Side-chain swaps in a minibinder against a DUF3168 domain-containing protein

The target is a DUF3168 domain-containing protein, or possibly one domain of it: MWVTAEPLLYYKVINNLVQNPITDRLVGGRVFDCVQKDVAYPYIVVGESNVTESERSPGMRETIGITFHVYSQYENGAEARELLKYLNYACRQHLEFRDYEIDWIKKDNSQVFTDIDQFTKHGVLRLLYRVRHKTLQEGV

The starting binder is: DDEDEEELRRFFEELRELFRKFFKQLAKKPHKGDKKDAEAERKEMKRELQKAMKQFEKKFFVV

This is the structural model for those sequences.
């Protein structure tokens, strides 16, 4: 029986960010799973993940996308760009699993723009993780 | 099998709820005098998340 690695990867990435002291330094530990109204800037949102591609034979492989958001009210986009650079590095670390192997990770898209309020800088980073199951789940 | 899938789904929902509680606590705005208590609470919640993550990883074919 095939079981996607997507939830494991998603929460491992979030947990790695939460536990990383650099996250504390850069955003005061402010990592969330949805946009916030009443918290200090800057902050990070780990958006929903999805499986964009999967293969069951010969073995189980899947491509999992995770979209990250940063929100900053610095006068220009420099802080948002720094946070995206951090995420691009940090969200690739400490992803060793016994039963899964990550074949590659790549940046799908990265951009910074000013939000509709004209003060908030919004950074978006999307990473794609190609995951292979080391042991095929035998129907059970 | 179907029971294993259901059990994994339940673990996933439990983990999601723990993270939801953590994010909710992190979004709170404590009074000035409450900063030390809030930081201690955050550290304890980080420990709970790490413990839950380890249990989740064991269930998902990592030991």
């Amino acid at each position: 029986m095939w079981v996607t690695a997507e939830p494991l990867l998603y929460y491992k990435v979030i947990n790695n960010l939460v536990q990383n002291p650099i996250t504390d330094r850069l955003v005061g530990g402010r990592v969330f799973d949805c946009v916030q109204k009443d918290v200090a800037y800057p902050y990070i949102v780990v958006g929903e993940s999805n499986v964009t591609e999967s293969e069951r034979s010969p073995g189980m492989r899947e491509t999992i996308g995770i979209t990250f958001h940063v929100y900053s009210q610095y006068e220009n986009g420099a802080e948002a760009r720094e946070l995206l650079k951090y995420l691009n590095y940090a969200c690739r670390q400490h992803l060793e699993f016994r039963d899964y192997e990550i074949d590659w990770i790549k940046k799908d898209n990265s951009q910074v723009f000013t939000d509709i309020d004209q003060f908030t800088k919004h950074g978006v980073l999307r990473l794609l993780y190609r995951v292979r199951h080391k042991t095929l789940q035998e129907g059970v | 099998d179907d029971e294993d899938e259901e059990e994994l789904r339940r673990f996933f929902e439990e983990l999601r709820e723990l993270f939801r509680k953590f994010f909710k606590q992190l979004a709170k705005k404590p009074h000035k005098g409450d900063k030390k208590d809030a930081e201690a609470e955050r550290k304890e919640m980080k420990r709970e998340l790490q413990k839950a993550m380890k249990q989740f990883e064991k269930k998902f074919f990592v030991v």

All structures and binding effects described here are computed, and none has been measured.

Design 1 introduces K46R in the binder's second helix, and predicted affinity rises. The arginine keeps the lysine's contacts with the target: a salt bridge to D24, packing against V18, and hydrogen bonds involving V18 and Q19. Its broader charged group may suit this site, although the binder also shifts and changes contacts elsewhere, leaving the cause uncertain. This design becomes the baseline.

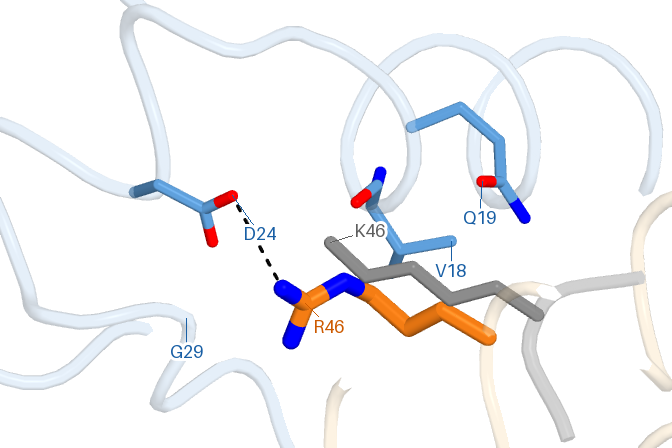
K46R is shown near target V18, Q19, D24 and G29, with the old side chain gray, the new one orange and target residues blue. These views use one predicted model apiece and draw its polar contacts as dashes; some don't hold up in repeat predictions, and the text doesn't count them.

Design 2 combines L26F in the first helix with E57V in the second, and predicted affinity falls sharply. Phenylalanine rests against target F32 as leucine did, but valine gives up the salt bridge to target K12, and the binder shifts. The lost charge pair is a plausible cause, though the swaps are not separated. The baseline stands.

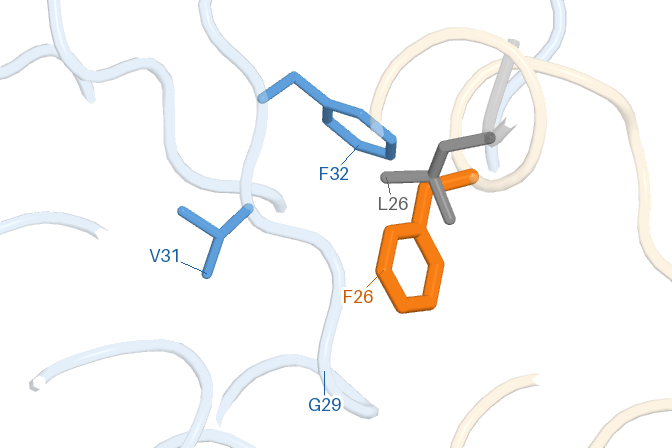
L26F is shown with target G29, V31 and F32.

The first-helix swaps R16F and F23H, in design 3, are predicted to be severely damaging. In the baseline, R16 lies against target Y11 and F23 against target I14, F32 and D33. The variant has no reliable modelled placement, so its contacts cannot be read. A smaller, polar histidine may fit the largely hydrophobic site poorly, but R16F could also be responsible.

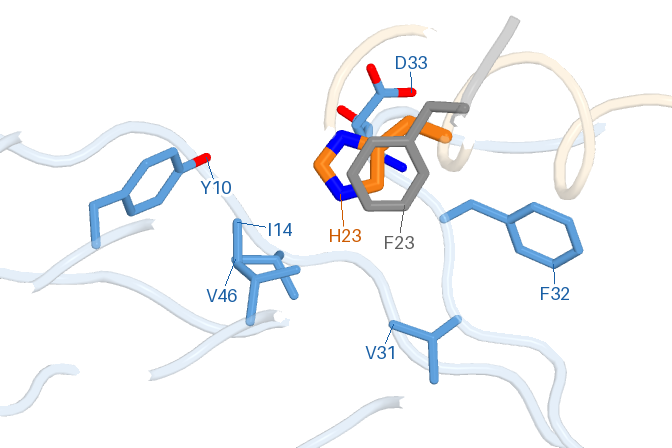
F23H is shown with target Y10, I14, V31, F32, D33 and V46, with the variant overlaid on the earlier pose.

With L26E alone, in design 4, predicted affinity falls. Glutamate still touches target F32, but the binder moves, and its E5 and F12 lose contact with target V3. A carboxylate is probably a poorer neighbor than leucine for an aromatic ring.

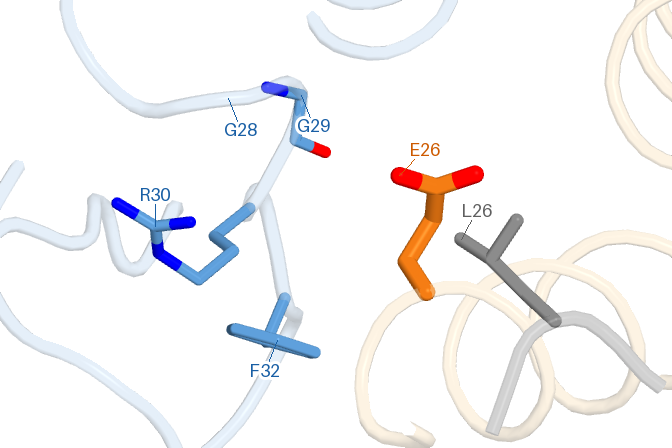
L26E is shown with target G28, G29, R30 and F32, with the old binder overlaid on the new pose.

Design 5 carries A27G in the first helix, which is predicted to be tolerated. Alanine and glycine both only graze target Q36, so the methyl group appears to add little here. The swap is not retained.

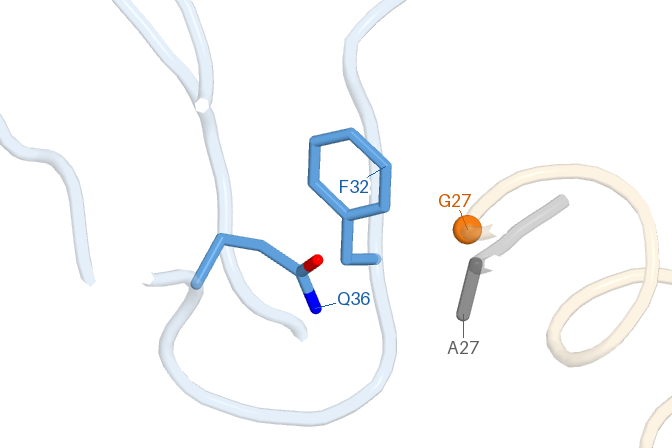
A27G is shown with target F32 and Q36.

In design 6, the first-helix swap F19V is predicted to be damaging. Phenylalanine spans Y11, I14 and N15 on a target helix, whereas valine reaches only Y11. The site seems to need a large side chain to cover it, and F19 stays.

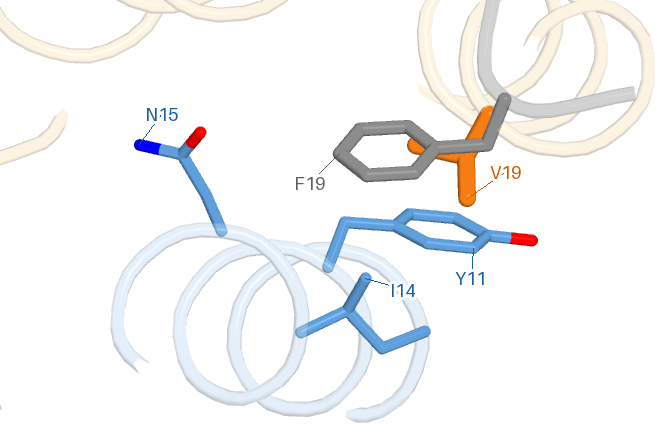
F19V is shown with target Y11, I14 and N15.

Design 7 places F60M near the end of the second helix, and predicted affinity falls. Methionine preserves the packing against target L8, but the binder shifts and the backbone hydrogen bond to target R98 disappears. The rigid ring may position this end of the helix better than a flexible chain.

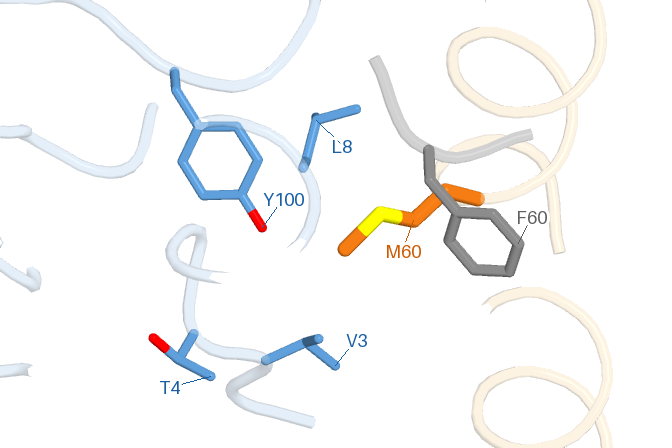
F60M is shown with target V3, T4, L8 and Y100, with the old binder overlaid on the new pose.

E5K, early in the first helix, lowers predicted affinity in design 8. Lysine keeps the contacts with target M1 and V3 and adds a hydrogen bond to the M1 backbone, so the local contacts do not explain the decline. Farther away, binder F60 loses its bond to target R98, and binder F61 leaves target K12.

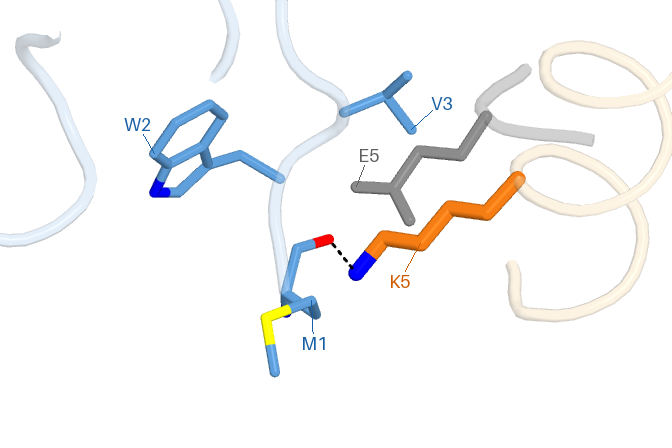
E5K is shown with target M1, W2 and V3.

Design 9 pairs R9H in the first helix with Q50E in the second, a combination predicted to be damaging. Histidine loses the arginine's marginal contact with target M1 and V3. Glutamate keeps the hydrogen bond to target N15 but no longer lies against target Q19. A neutral amide may fit better between these two target amides, although either swap could account for the result.

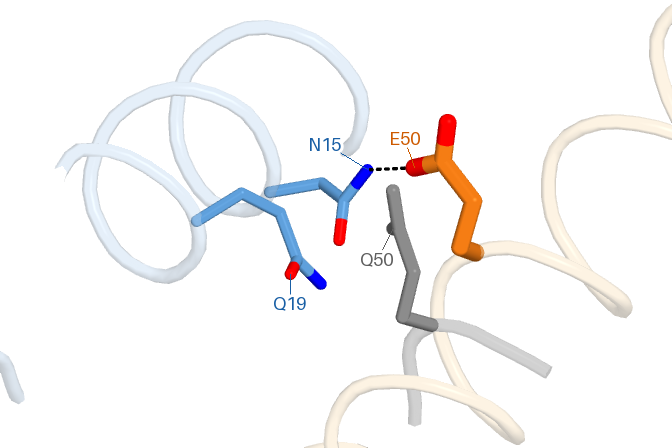
Q50E is shown with target N15 and Q19.

For design 10, with R9W and F23Q, predicted affinity falls. Tryptophan finds no stable partner on the target. Glutamine stays against target F32 and forms a hydrogen bond to target D33, but loses target I14 as the binder shifts. As with F23H, this suggests that a polar group replaces the phenyl ring poorly, though neither design isolates position 23.

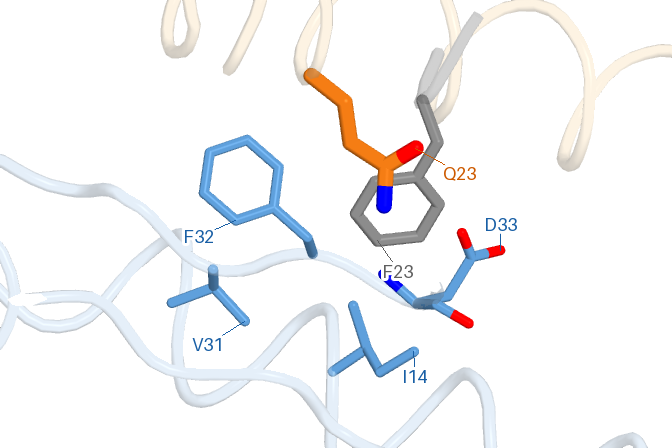
F23Q is shown with target I14, V31, F32 and D33.

Design 11 makes the second-helix swaps L49V and E57K, and predicted affinity drops steeply. Leucine only brushes target N15, V18 and Q19, and valine loses the V18 contact. Lysine removes the salt bridge to target K12 and brings a like charge to that site. Both designs that replace E57 fare very poorly, which points to the salt bridge without proving its role.

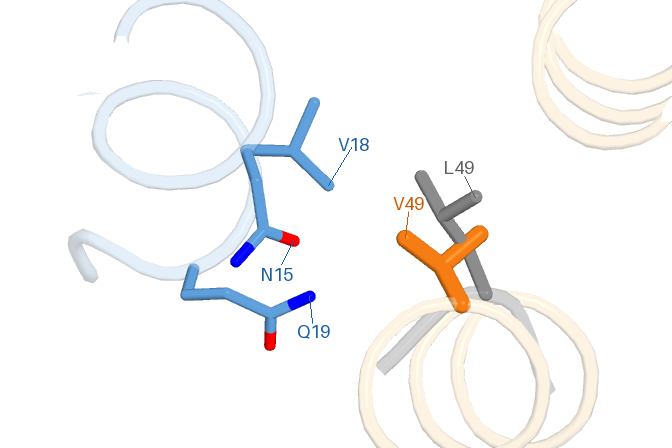
L49V is shown with target N15, V18 and Q19.

R42H and L49E, both in the second helix, are predicted to be severely damaging in design 12. Baseline R42 sits near the like-charged target R30, while L49 lies at the edge of target V18. No dependable placement emerges for the variant. Shortening the leucine or giving it a charge may disturb packing, but neither L49 swap is tested alone.

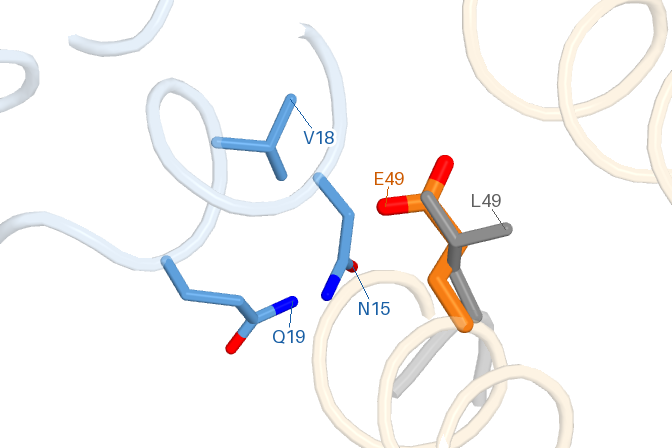
L49E is shown with target N15, V18 and Q19.

Design 13 combines L8I in the first helix with F61Y in the second, and predicted affinity rises. Isoleucine keeps the leucine's contact with target V3. F61 lay against target L8, K12 and F97, whereas tyrosine rests against target R98. A ring with a polar hydroxyl may suit that arginine, but the gain belongs to the pair. Both swaps join K46R in the baseline.

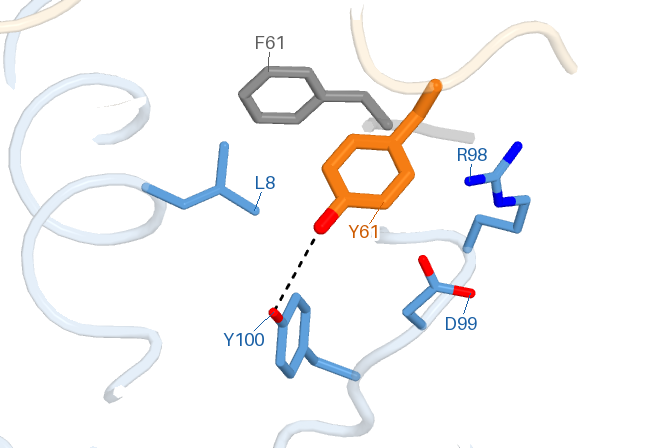
F61Y is shown with target L8, R98, D99 and Y100, with the old binder overlaid on the new pose.

In design 14, the first-helix swaps F11L and P30A are predicted to be advantageous. Position 11 has no lasting target contact before or after. Unlike proline, A30 packs against target F32, as binder A27 now does, and binder F22 and F23 gain target V18 and V31. Removing proline may let the helix end settle against the target, though F11L could act through the binder's own fold. Both swaps enter the baseline.

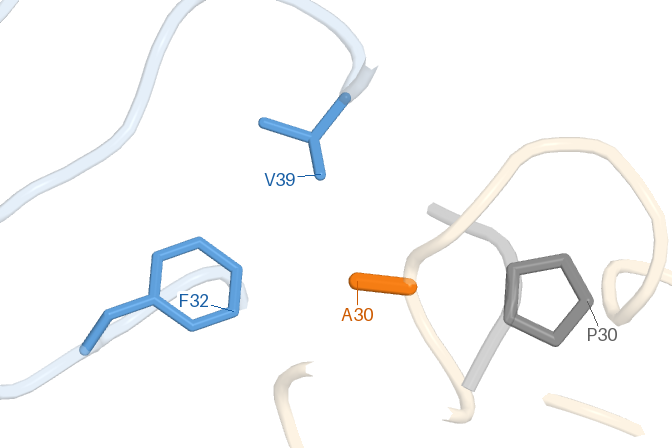
P30A is shown with target F32 and V39.

Design 15 adds H31R in the loop and E39R in the second helix, leaving predicted affinity essentially unchanged. R31 turns a glancing contact into a salt bridge with target D38, and R39 removes a negative charge near target D24. Binder A30 meanwhile moves from target F32 to target R30. The seemingly favorable charges bring no net gain, and neither swap is kept.

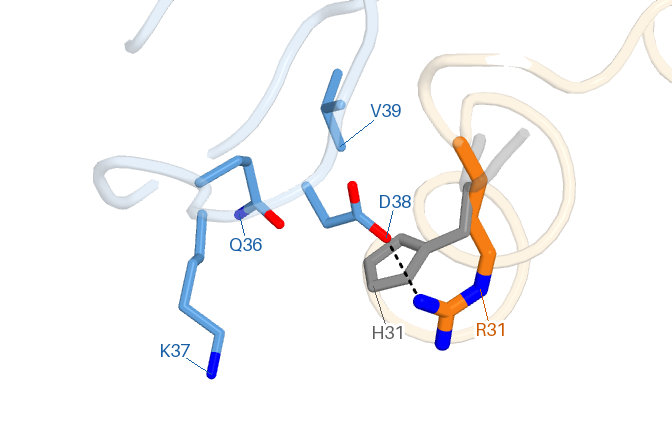
H31R is shown with target Q36, K37, D38 and V39.

With E7R in the first helix, design 16 shows a fall in predicted affinity. Neither side chain holds a contact with the target, so direct interactions offer no explanation. As with E5K, positive charge near the start of the helix may be unfavorable, possibly because it opposes the helix dipole.

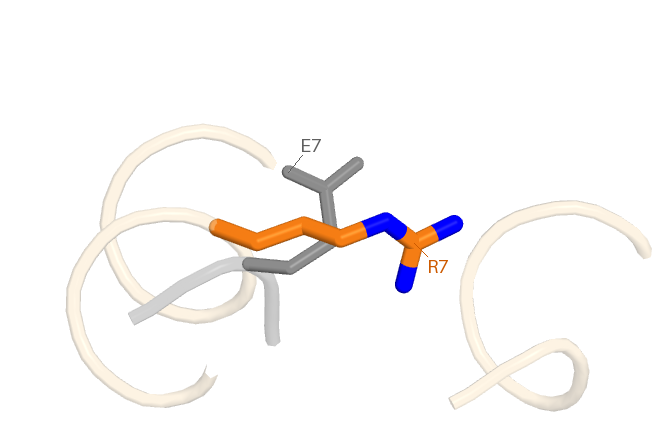
E7R is shown with no target residue close enough to draw.

Design 17 joins E5A to E39R, and the pair is predicted to be tolerated. Alanine keeps target M1 but loses target V3, while R39 comes only into light contact with target D24. Position 5 appears to accept a neutral residue better than it did lysine. The baseline is unchanged.

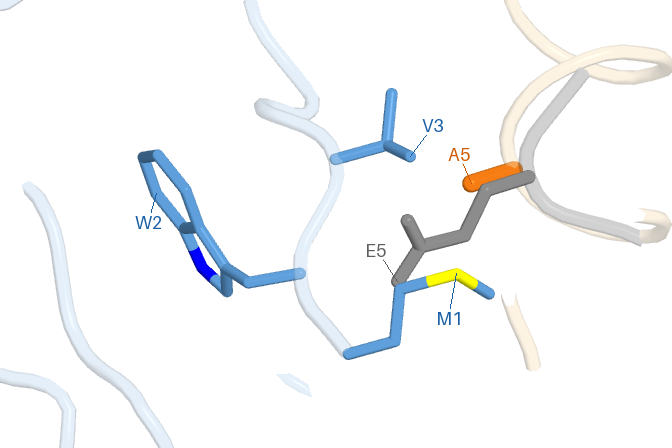
E5A is shown with target M1, W2 and V3.

Predicted affinity holds steady in design 18, which carries E5A and R9L. Alanine again touches only target M1, and leucine packs against target V3, which arginine merely skimmed. One hydrophobic contact may stand in for the other, and the swaps are not adopted.

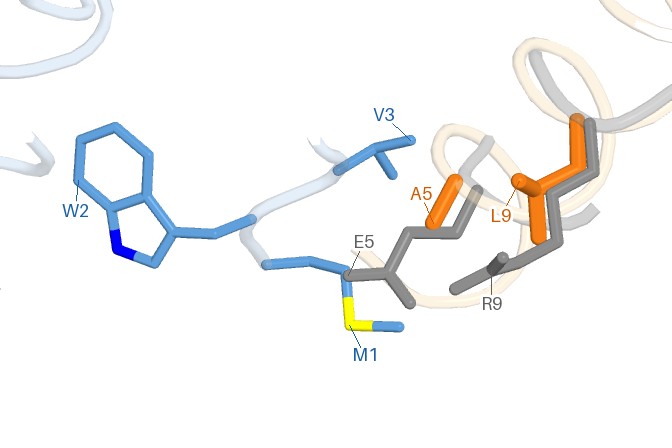
E5A and R9L are shown with target M1, W2 and V3.

Design 19 introduces F22Y in the first helix, which is predicted to be neutral. Both rings rest against target V18, and the hydroxyl gains no evident partner. Binder A27 and A30 lose target F32 while A30 gains target R30, with little net effect. F22 is retained.

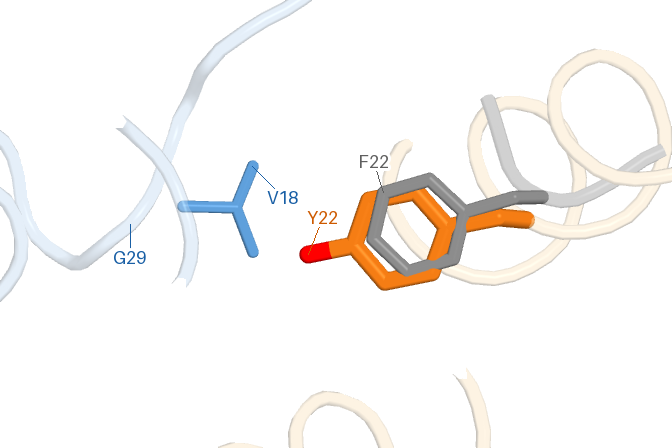
F22Y is shown with target V18 and G29.

The best design overall is design 14, which carries L8I, F11L, P30A, K46R and F61Y. Its complex is modelled with confidence, and its predicted affinity is far above that of the starting binder.

Its sequence is: DDEDEEEIRRLFEELRELFRKFFKQLAKKAHKGDKKDAEAERKEMRRELQKAMKQFEKKFYVV

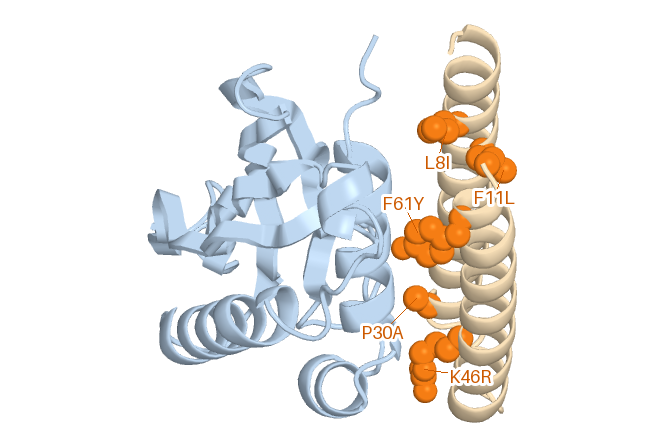
The final complex is shown with the target pale blue, the binder pale orange and side chains that differ from the start as orange spheres.

The predictions favor a hydrophobic first helix that covers target P7, L8, Y11, I14, V18 and F32. On the binder, this means a large ring at 19, probably phenylalanine at 23, either phenylalanine or tyrosine at 22, and leucine rather than glutamate at 26. Alanine at 30 is favored in combination with leucine at 11.

Along the second helix, the predictions favor complementary polar groups: arginine at 46 for target D24, and probably glutamine at 50 for target N15 and Q19 and glutamate at 57 for target K12. Binder R42 also pairs with target D24 in the best model. Phenylalanine at 60 covers target L8 and Y100, and tyrosine at 61, introduced with isoleucine at 8, meets target R98.

The swaps to avoid on this computed evidence are those that shrink F19, replace F60 with methionine, or put acid at 26 or positive charge at 5 or 7. Polar residues at 23, loss of the acid at 57, and changes to R16, R42 or L49 are also suspect, although each appears only in a paired swap.